User: A phenylalanine in a loop, just past a leucine-rich helix, marks this site on Mediator of RNA polymerase II transcription subunit 20 from Botryosphaeriales.

Target: MAVTAVYFVAAGHNSPGLSELTDRLIRAYDPLPAGNWFLHHRFFRSTPQNTTDKSPPHFQHVLGLGHHSDRAFVHIAGPDSQQEDQQQQQQQPSTVAIPRQQMEPYSQLLNLKFGALWMYRMGSQVGAGTSYSVGEFTVRLGELRDTGGQNGLRGTIVCIQTAKQEPADGGDALPAAPNADEELQAGQALVRDVWSRFSVPQAKETITSRPPAREADDQVFDEVRLWCEALRFQK

Starting nanobody: EVQLVESGGGLVQPGRSLTLSCAASGFTVEDYIMGWYRQAPGKQRELVAAILLQFTTYADSVKGRFTISRDNAKNSIYLQMNSLRPEDTALYYCAAQDTEDPELIYWGQGTQVTVSS

Folding the sequences together gives this model.
Amino acid sequence: MAVTAVYFVAAGHNSPGLSELTDRLIRAYDPLPAGNWFLHHRFFRSTPQNTTDKSPPHFQHVLGLGHHSDRAFVHIAGPDSQQEDQQQQQQQPSTVAIPRQQMEPYSQLLNLKFGALWMYRMGSQVGAGTSYSVGEFTVRLGELRDTGGQNGLRGTIVCIQTAKQEPADGGDALPAAPNADEELQAGQALVRDVWSRFSVPQAKETITSRPPAREADDQVFDEVRLWCEALRFQK
Amino acid sequence: EVQLVESGGGLVQPGRSLTLSCAASGFTVEDYIMGWYRQAPGKQRELVAAILLQFTTYADSVKGRFTISRDNAKNSIYLQMNSLRPEDTALYYCAAQDTEDPELIYWGQGTQVTVSS
């Protein structure tokens, strides 16, 4: 079962930093280094159009992931659990991919100097992260920093993801999983067991909470939405 | 010399359509963030729509009714305005924002759109 968990360890008193977390990973698993990793995230809120009691805001994420480096992703989230959503939103795509080189032009369009429809709220990045192979898992670590003028350290990201599954017989798609909820819980438990060796008393966990989509492209969009939830530090 | 010249404004009845045009000279519209802005009497100027490369963005009040487009061969942008409402009455401006120097914004003179029954 494909499961992704993103752990955020806030910078501060009594929190382990990147060096310590990397040491713990190495001592626990003796992992195989798997290359560099980076992440870029920009978060926008819709600009109020009228007087006070109008529509609740929408949010927009622009995300680049080093392990999906050919693309960037745009995710538009509606208001937090406002009223009946419902069938209308289920038919519109809320998450799309664009070519990676178009991430900056797209962000420039959102970040118009005059009359902006979206308010830039925050940006964050992992500029020099590292990936490791741990058996059937990939572990990605890096410092998460604000992209403002001070480049302030927010904390450390540790992403634990099940390795890509290949059909054992070389088929094109994985079969339907009749016990999808049980397989999800088992995958979650495996990822949480990997995390337990980091011995971190307090971390924000964002973990796959629904069985993955059957199509590979839709699985990537499930992961993108999980990252957007994990990286949202402002309202 | 940079110039933006709007045209296509006028008086129309509610529910009708208009197309605004903005011809640019002195720069290539493909290289700039091009936009349409409007200012109603007593209100601040607001963004209506903008285009950069293949990407477009729209104010919520005009989504589904207005369409911005760019014609690189004519060095022009357009605003197709359908299902016009009295609230769309405003002076409409074409604008160009440099992607390399965002403080550099060029404005047209504006074209008046009036929607009244």

How do they meet?

Reply: That residue, target Phe114, lies against binder framework residues Tyr37, Arg45 and Trp107, numbered sequentially along the chain. CDR2 covers the target helix around Pro105 and Leu109, while CDR3 reaches target Lys113. All structures and binding outcomes here come from computation, not experiment. Each round builds on the best design so far, the parent.

User: Binder Leu53 touches target Pro105, Thr57 touches Leu109 and Leu117, and Glu103 salt-bridges Lys113. True or false: L53A/T57L/E103G favors binding.

Reply: False; predicted binding is far worse, with no reliable placement. Losing nonpolar surface at position 53 and a charge pair may contribute, but no substitution is isolated.

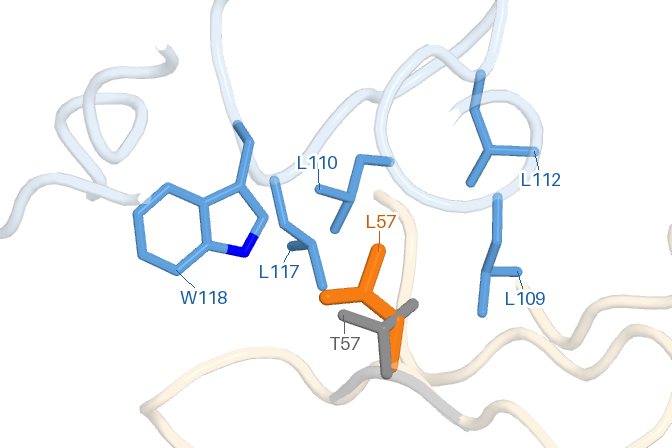
T57L overlaid on the parent's pose near target Leu109, Leu110 and Leu117, with the old side chain gray, the new orange and the target blue. Only one of the repeated predictions is pictured each time, with dashes for its possible hydrogen bonds; the text counts only contacts that most of the models share.

User: Characterise T99P/P102D. Binder Thr99 grazes target Gln108, and Pro102 grazes Lys113.

Reply: Favorable: predicted binding improves, and both substitutions carry forward. The Pro99 backbone hydrogen-bonds to target Gln108, while Asp102 only brushes Lys113. Relocating the proline may shape CDR3 to suit the helix.

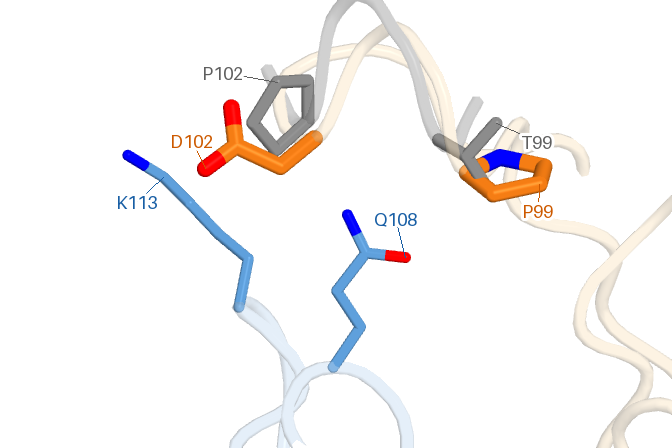
T99P/P102D beside target Gln108 and Lys113.

User: Binder Leu53 rests on target Gln102 and Pro105; Ala59 skims Gln49 and Leu117. Does L53I/A59I tighten or loosen the complex?

Reply: It loosens the modelled complex. Ile53 keeps target Pro105 but loses Gln102, and Ile59 meets Leu117. Despite added CDR3 contacts, one of the branched side chains may fit awkwardly.

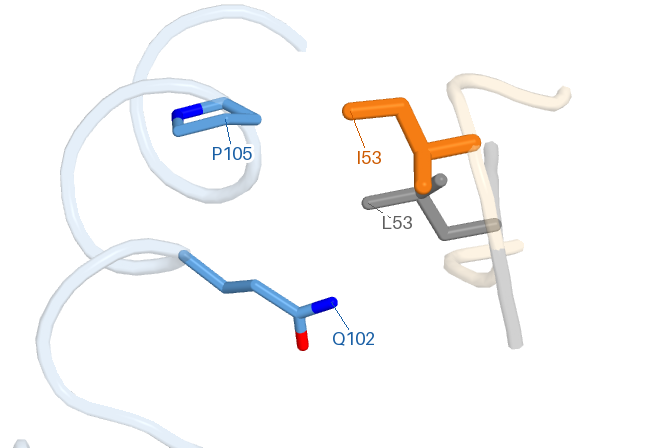
L53I beside target Gln102 and Pro105.

User: Binder Phe55 nestles against target Ile98, Gln102 and Tyr106. Would F55Y bind better or worse than the parent?

Reply: Far worse, by prediction, and no dependable complex emerges. The added hydroxyl may lack room or a polar partner in this largely nonpolar patch.

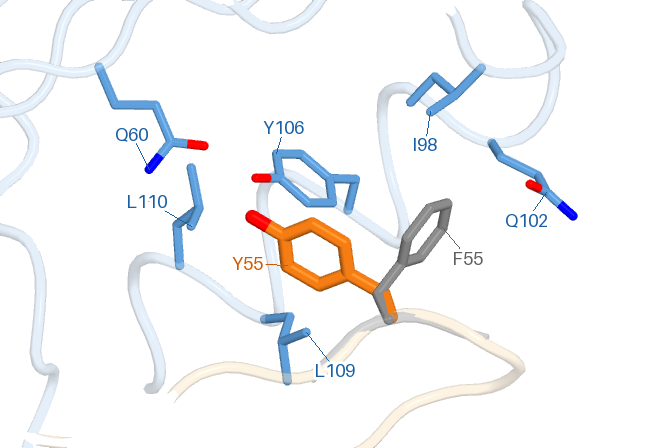
F55Y overlaid on the parent's pose near target Ile98, Gln102 and Tyr106.

User: Binder Ile51 scarcely reaches target Leu109. True or false: I51N favors binding.

Reply: False; it is predicted to disfavor binding, and its placement is uncertain. This position usually faces the nanobody core, so a polar residue could unsettle CDR2.

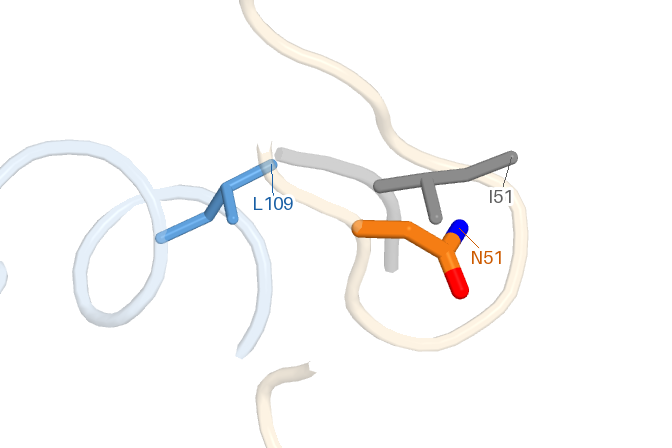
I51N beside target Leu109.

User: Characterise T57L alone. Binder Thr57 lies on target Leu109 and Leu117.

Reply: Favorable: computed binding improves, making this the parent. Leu57 contacts target Leu109 and Leu110, plausibly a better hydrophobic match, although binder Glu103 loses its salt bridge. The first round's loss therefore probably involves its other substitutions.

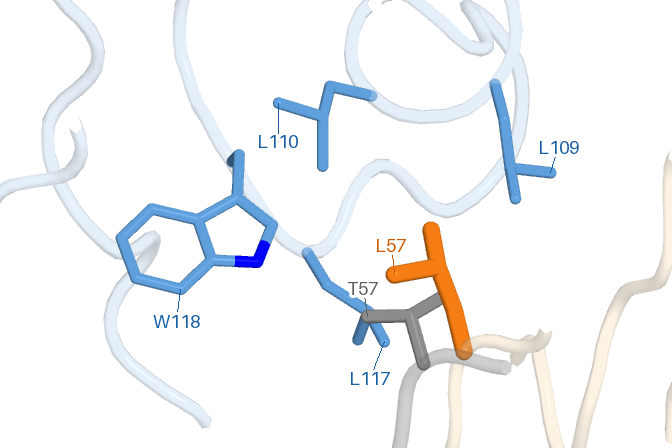
T57L among target Leu109, Leu110 and Leu117.

User: In this parent, binder Gln97 brushes target Leu112, Lys113 and Phe114, and Asp102 salt-bridges Lys113. Does Q97K/D102Y tighten or loosen the complex?

Reply: It greatly loosens the modelled complex, leaving no trustworthy arrangement. Adding a positive charge while removing a negative one near target Lys113 may cause repulsion.

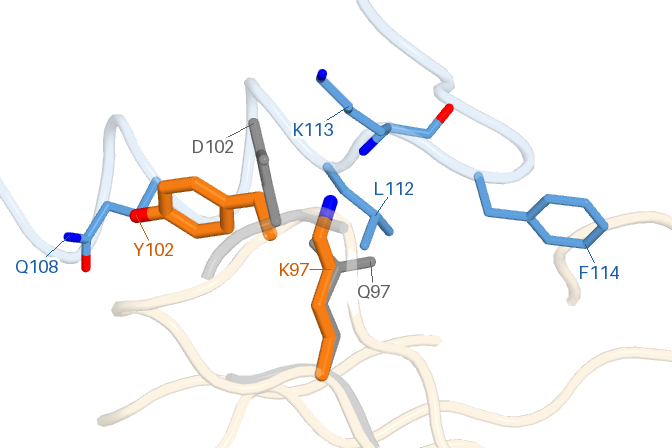
Q97K/D102Y overlaid on the parent's pose near target Leu112, Lys113 and Phe114.

User: Binder Asp101 has no lasting target contact. Would D101S bind better or worse?

Reply: Neither; predicted binding is about the same, so the parent stays. Ser101 also stays clear of the target, which probably explains this. Binder Leu47 loses target Gly115 without evident cost.

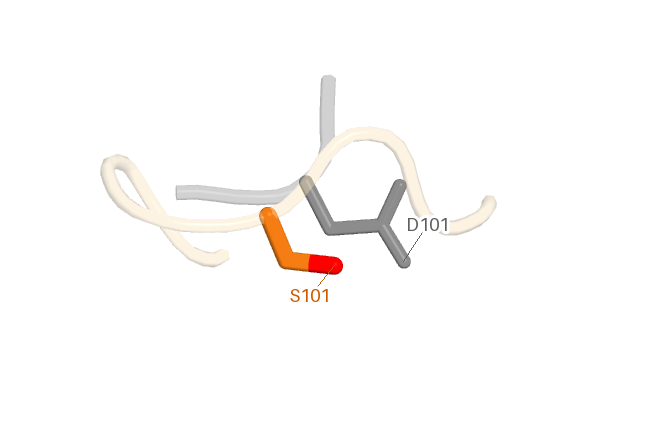
D101S, with no target residue close enough to draw.

User: Binder Ala59 grazes target Leu117. True or false: A59K favors binding.

Reply: False; expected binding is essentially unaffected, and alanine stays. Lys59 only skims target Gln49 and Leu117, perhaps keeping its flexible, charged end in solvent.

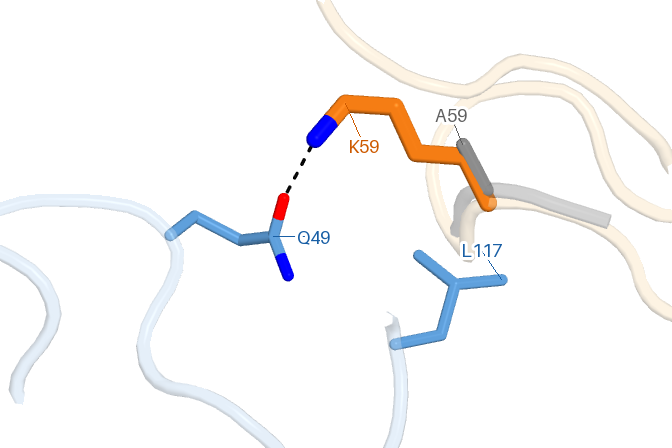
A59K beside target Gln49 and Leu117.

User: Characterise I33T/F55E/L57F. Binder Ile33 touches target Leu109 and Leu112; Phe55 touches Ile98, Gln102 and Tyr106; Leu57 touches Leu109 and Leu110.

Reply: Unfavorable: predicted binding suffers greatly, and the binder finds no clear position. Polar groups facing a hydrophobic surface are a plausible cause, though the bulkier Phe57 could also contribute.

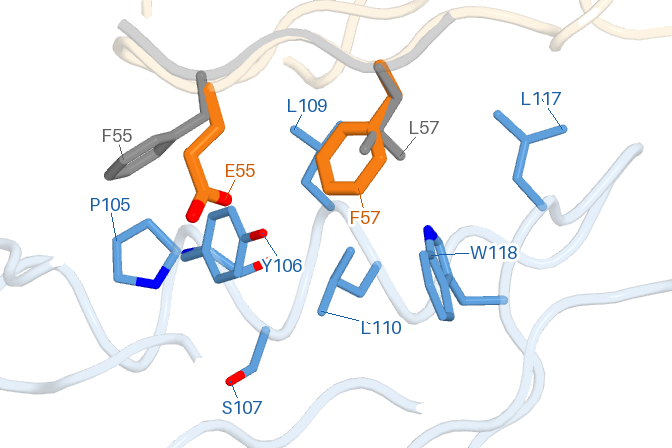
F55E/L57F overlaid on the parent's pose near target Tyr106, Leu109 and Leu110.

User: Binder Glu30 lacks a steady partner, Pro99 rests on target Gln108, and Asp102 pairs with Lys113. Does E30R/P99I/D102P tighten or loosen the complex?

Reply: The modelled complex loosens sharply, with no reliable contacts to read. Moving the proline back may reshape CDR3 while removing a useful charge.

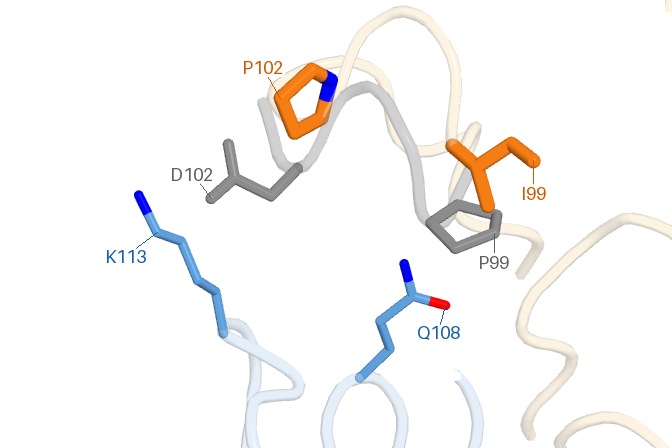
P99I/D102P overlaid on the parent's pose near target Gln108 and Lys113.

User: Binder Leu53 contacts target Pro105, while Thr56 grazes Leu109 and Ala59 grazes Leu117. Would L53Y/T56I/A59W bind better or worse?

Reply: Far worse in the prediction. Tyr53 meets target Gln102 and Pro105, Trp59 meets Gln49 and Leu117, and Ile56 has no stable contact. Binder Tyr37 loses its hydrogen bond to the target Phe114 backbone, suggesting that added bulk shifts the framework.

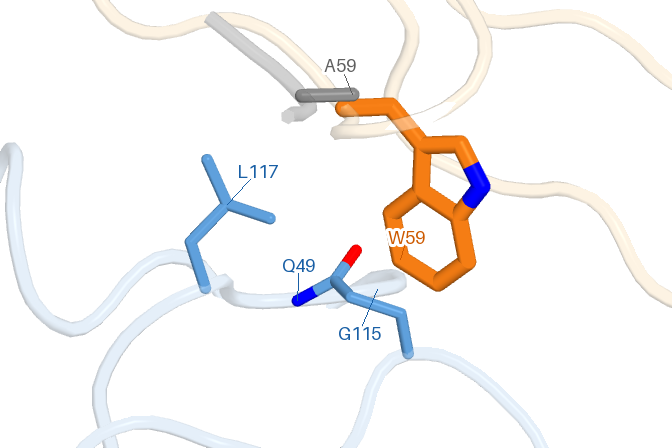
A59W beside target Gln49, Gly115 and Leu117.

User: Binder Ile33 sits against target Leu109 and Leu112. True or false: I33L favors binding.

Reply: False; it strongly disfavors predicted binding. Leu33 touches the same residues, and binder Gln97 gains contact with target Lys113, so contacts don't explain the loss. Isoleucine's exact shape may matter.

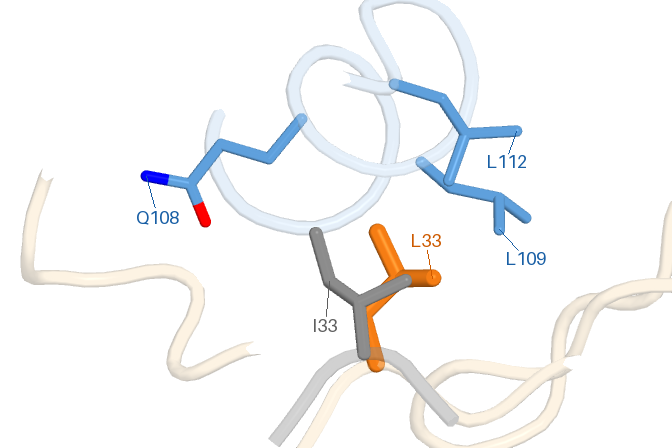
I33L beside target Gln108, Leu109 and Leu112.

User: Characterise F55V/I105F. Binder Phe55 contacts target Ile98, Gln102 and Tyr106; binder Ile105 contacts target Phe114.

Reply: Neutral: computed binding is about unaltered, and neither is kept. Val55 trades target Ile98 for Pro105 and Leu109, while Phe105 retains Phe114. Position 55 may accept a smaller nonpolar residue, unless Phe105 or contacts gained elsewhere mask a cost.

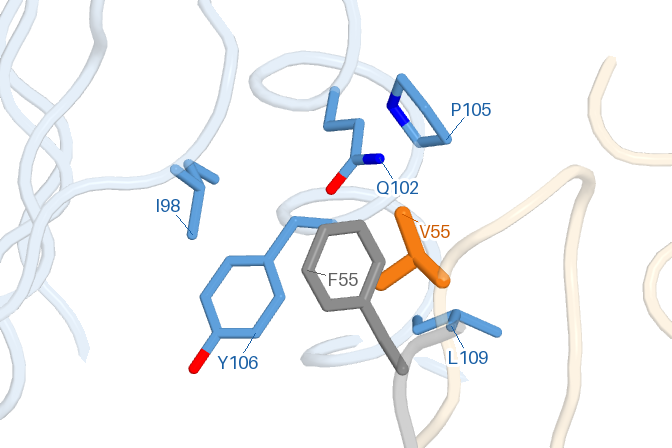
F55V among target Ile98, Gln102, Pro105, Tyr106 and Leu109.

User: Binder Pro99 leans on target Gln108, while binder Asp101 and Leu104 make no consistent contact. Does P99I/D101N/L104K tighten or loosen the complex?

Reply: It greatly loosens the modelled complex, and the binder's placement becomes unreliable. Both variants containing Ile99 fare badly, hinting that proline holds CDR3 in a useful shape. Neither isolates that substitution, though, and a more positive loop could also repel target Lys113 here.

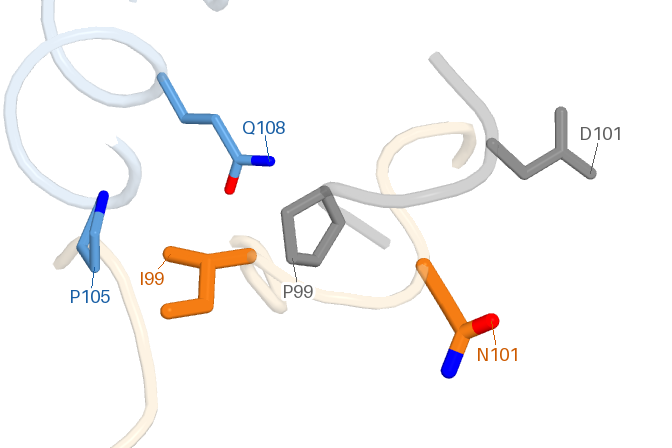
P99I/D101N near target Pro105 and Gln108.

User: Binder Leu52 touches target Pro105 and Leu109, Gln54 hydrogen-bonds to Gln102, and Gln97 brushes Leu112, Lys113 and Phe114. Would L52F/Q54E/Q97E bind better or worse than the parent?

Reply: Better in the prediction, and all three substitutions carry forward. Phe52 adds target Gln108, while Glu54 loses the hydrogen bond. Glu97 lies against target Leu112 and Lys113, salt-bridging that lysine and hydrogen-bonding to its backbone. Charge pairing and broader helix coverage may both help, but their effects aren't separated.

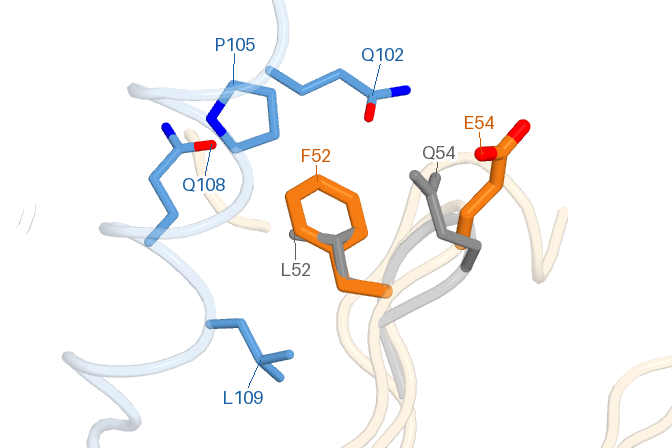
L52F/Q54E beside target Gln102, Pro105, Gln108 and Leu109.

User: Binder Ile51 skims target Leu109, Leu57 rests on Leu109 and Leu110, and Asp102 now only grazes Lys113. True or false: I51V/L57I/D102Q favors binding.

Reply: False; it disfavors computed binding, so the parent stays. Val51 still skims target Leu109, Ile57 trades target Leu110 for Leu117, and binder Gln102 hydrogen-bonds to the backbone of target Gln108 and Asn111. Binder Glu97 loses its salt bridge to target Lys113. That loss, or the missing Leu110 contact, may outweigh the new interactions.

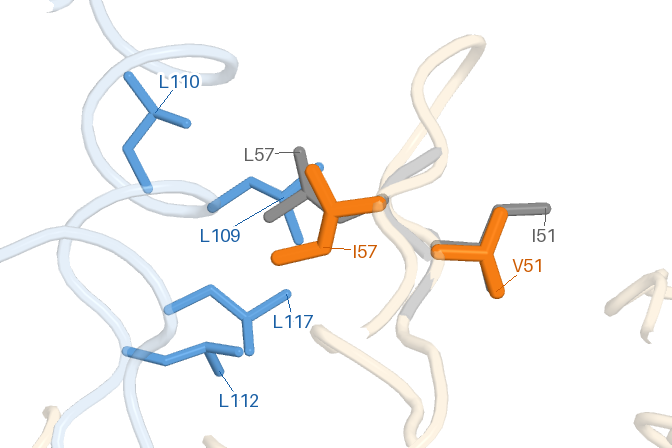
I51V/L57I near target Leu109, Leu110, Leu112 and Leu117.

User: Which design is best overall?

Reply: The one carrying L52F/Q54E/T57L/Q97E/T99P/P102D. Its predicted binding is far better than the starting nanobody's, with moderate confidence in the modelled interface.

Final nanobody: EVQLVESGGGLVQPGRSLTLSCAASGFTVEDYIMGWYRQAPGKQRELVAAIFLEFTLYADSVKGRFTISRDNAKNSIYLQMNSLRPEDTALYYCAAEDPEDDELIYWGQGTQVTVSS

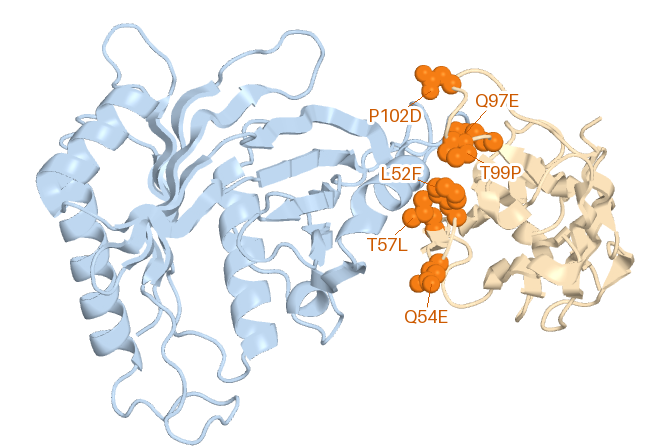
The whole final complex, with the target pale blue, the binder pale orange and the side chains that differ from the start as orange spheres.

User: What does this target want from a binder?

Reply: The predictions favor a closely fitted nonpolar surface over the target helix, supplied by binder Ile33, Phe52, Leu53, Phe55 and Leu57. Single substitutions give the clearest preferences: isoleucine over leucine at 33, phenylalanine over tyrosine at 55, and leucine over threonine at 57. Binder Tyr37, Arg45, Ile105 and Trp107 surround target Phe114, although no round varies those three framework residues.

In CDR3, the predictions favor an acidic side chain within reach of target Lys113, as Glu97 provides, and proline at 99 beside target Gln108; both lessons rest on combined substitutions. They argue against polar groups at binder positions 51 and 55 and, less certainly, against added positive charge in CDR3 or large aromatics at 53 and 59 together. Extra contacts alone do not guarantee better predicted binding.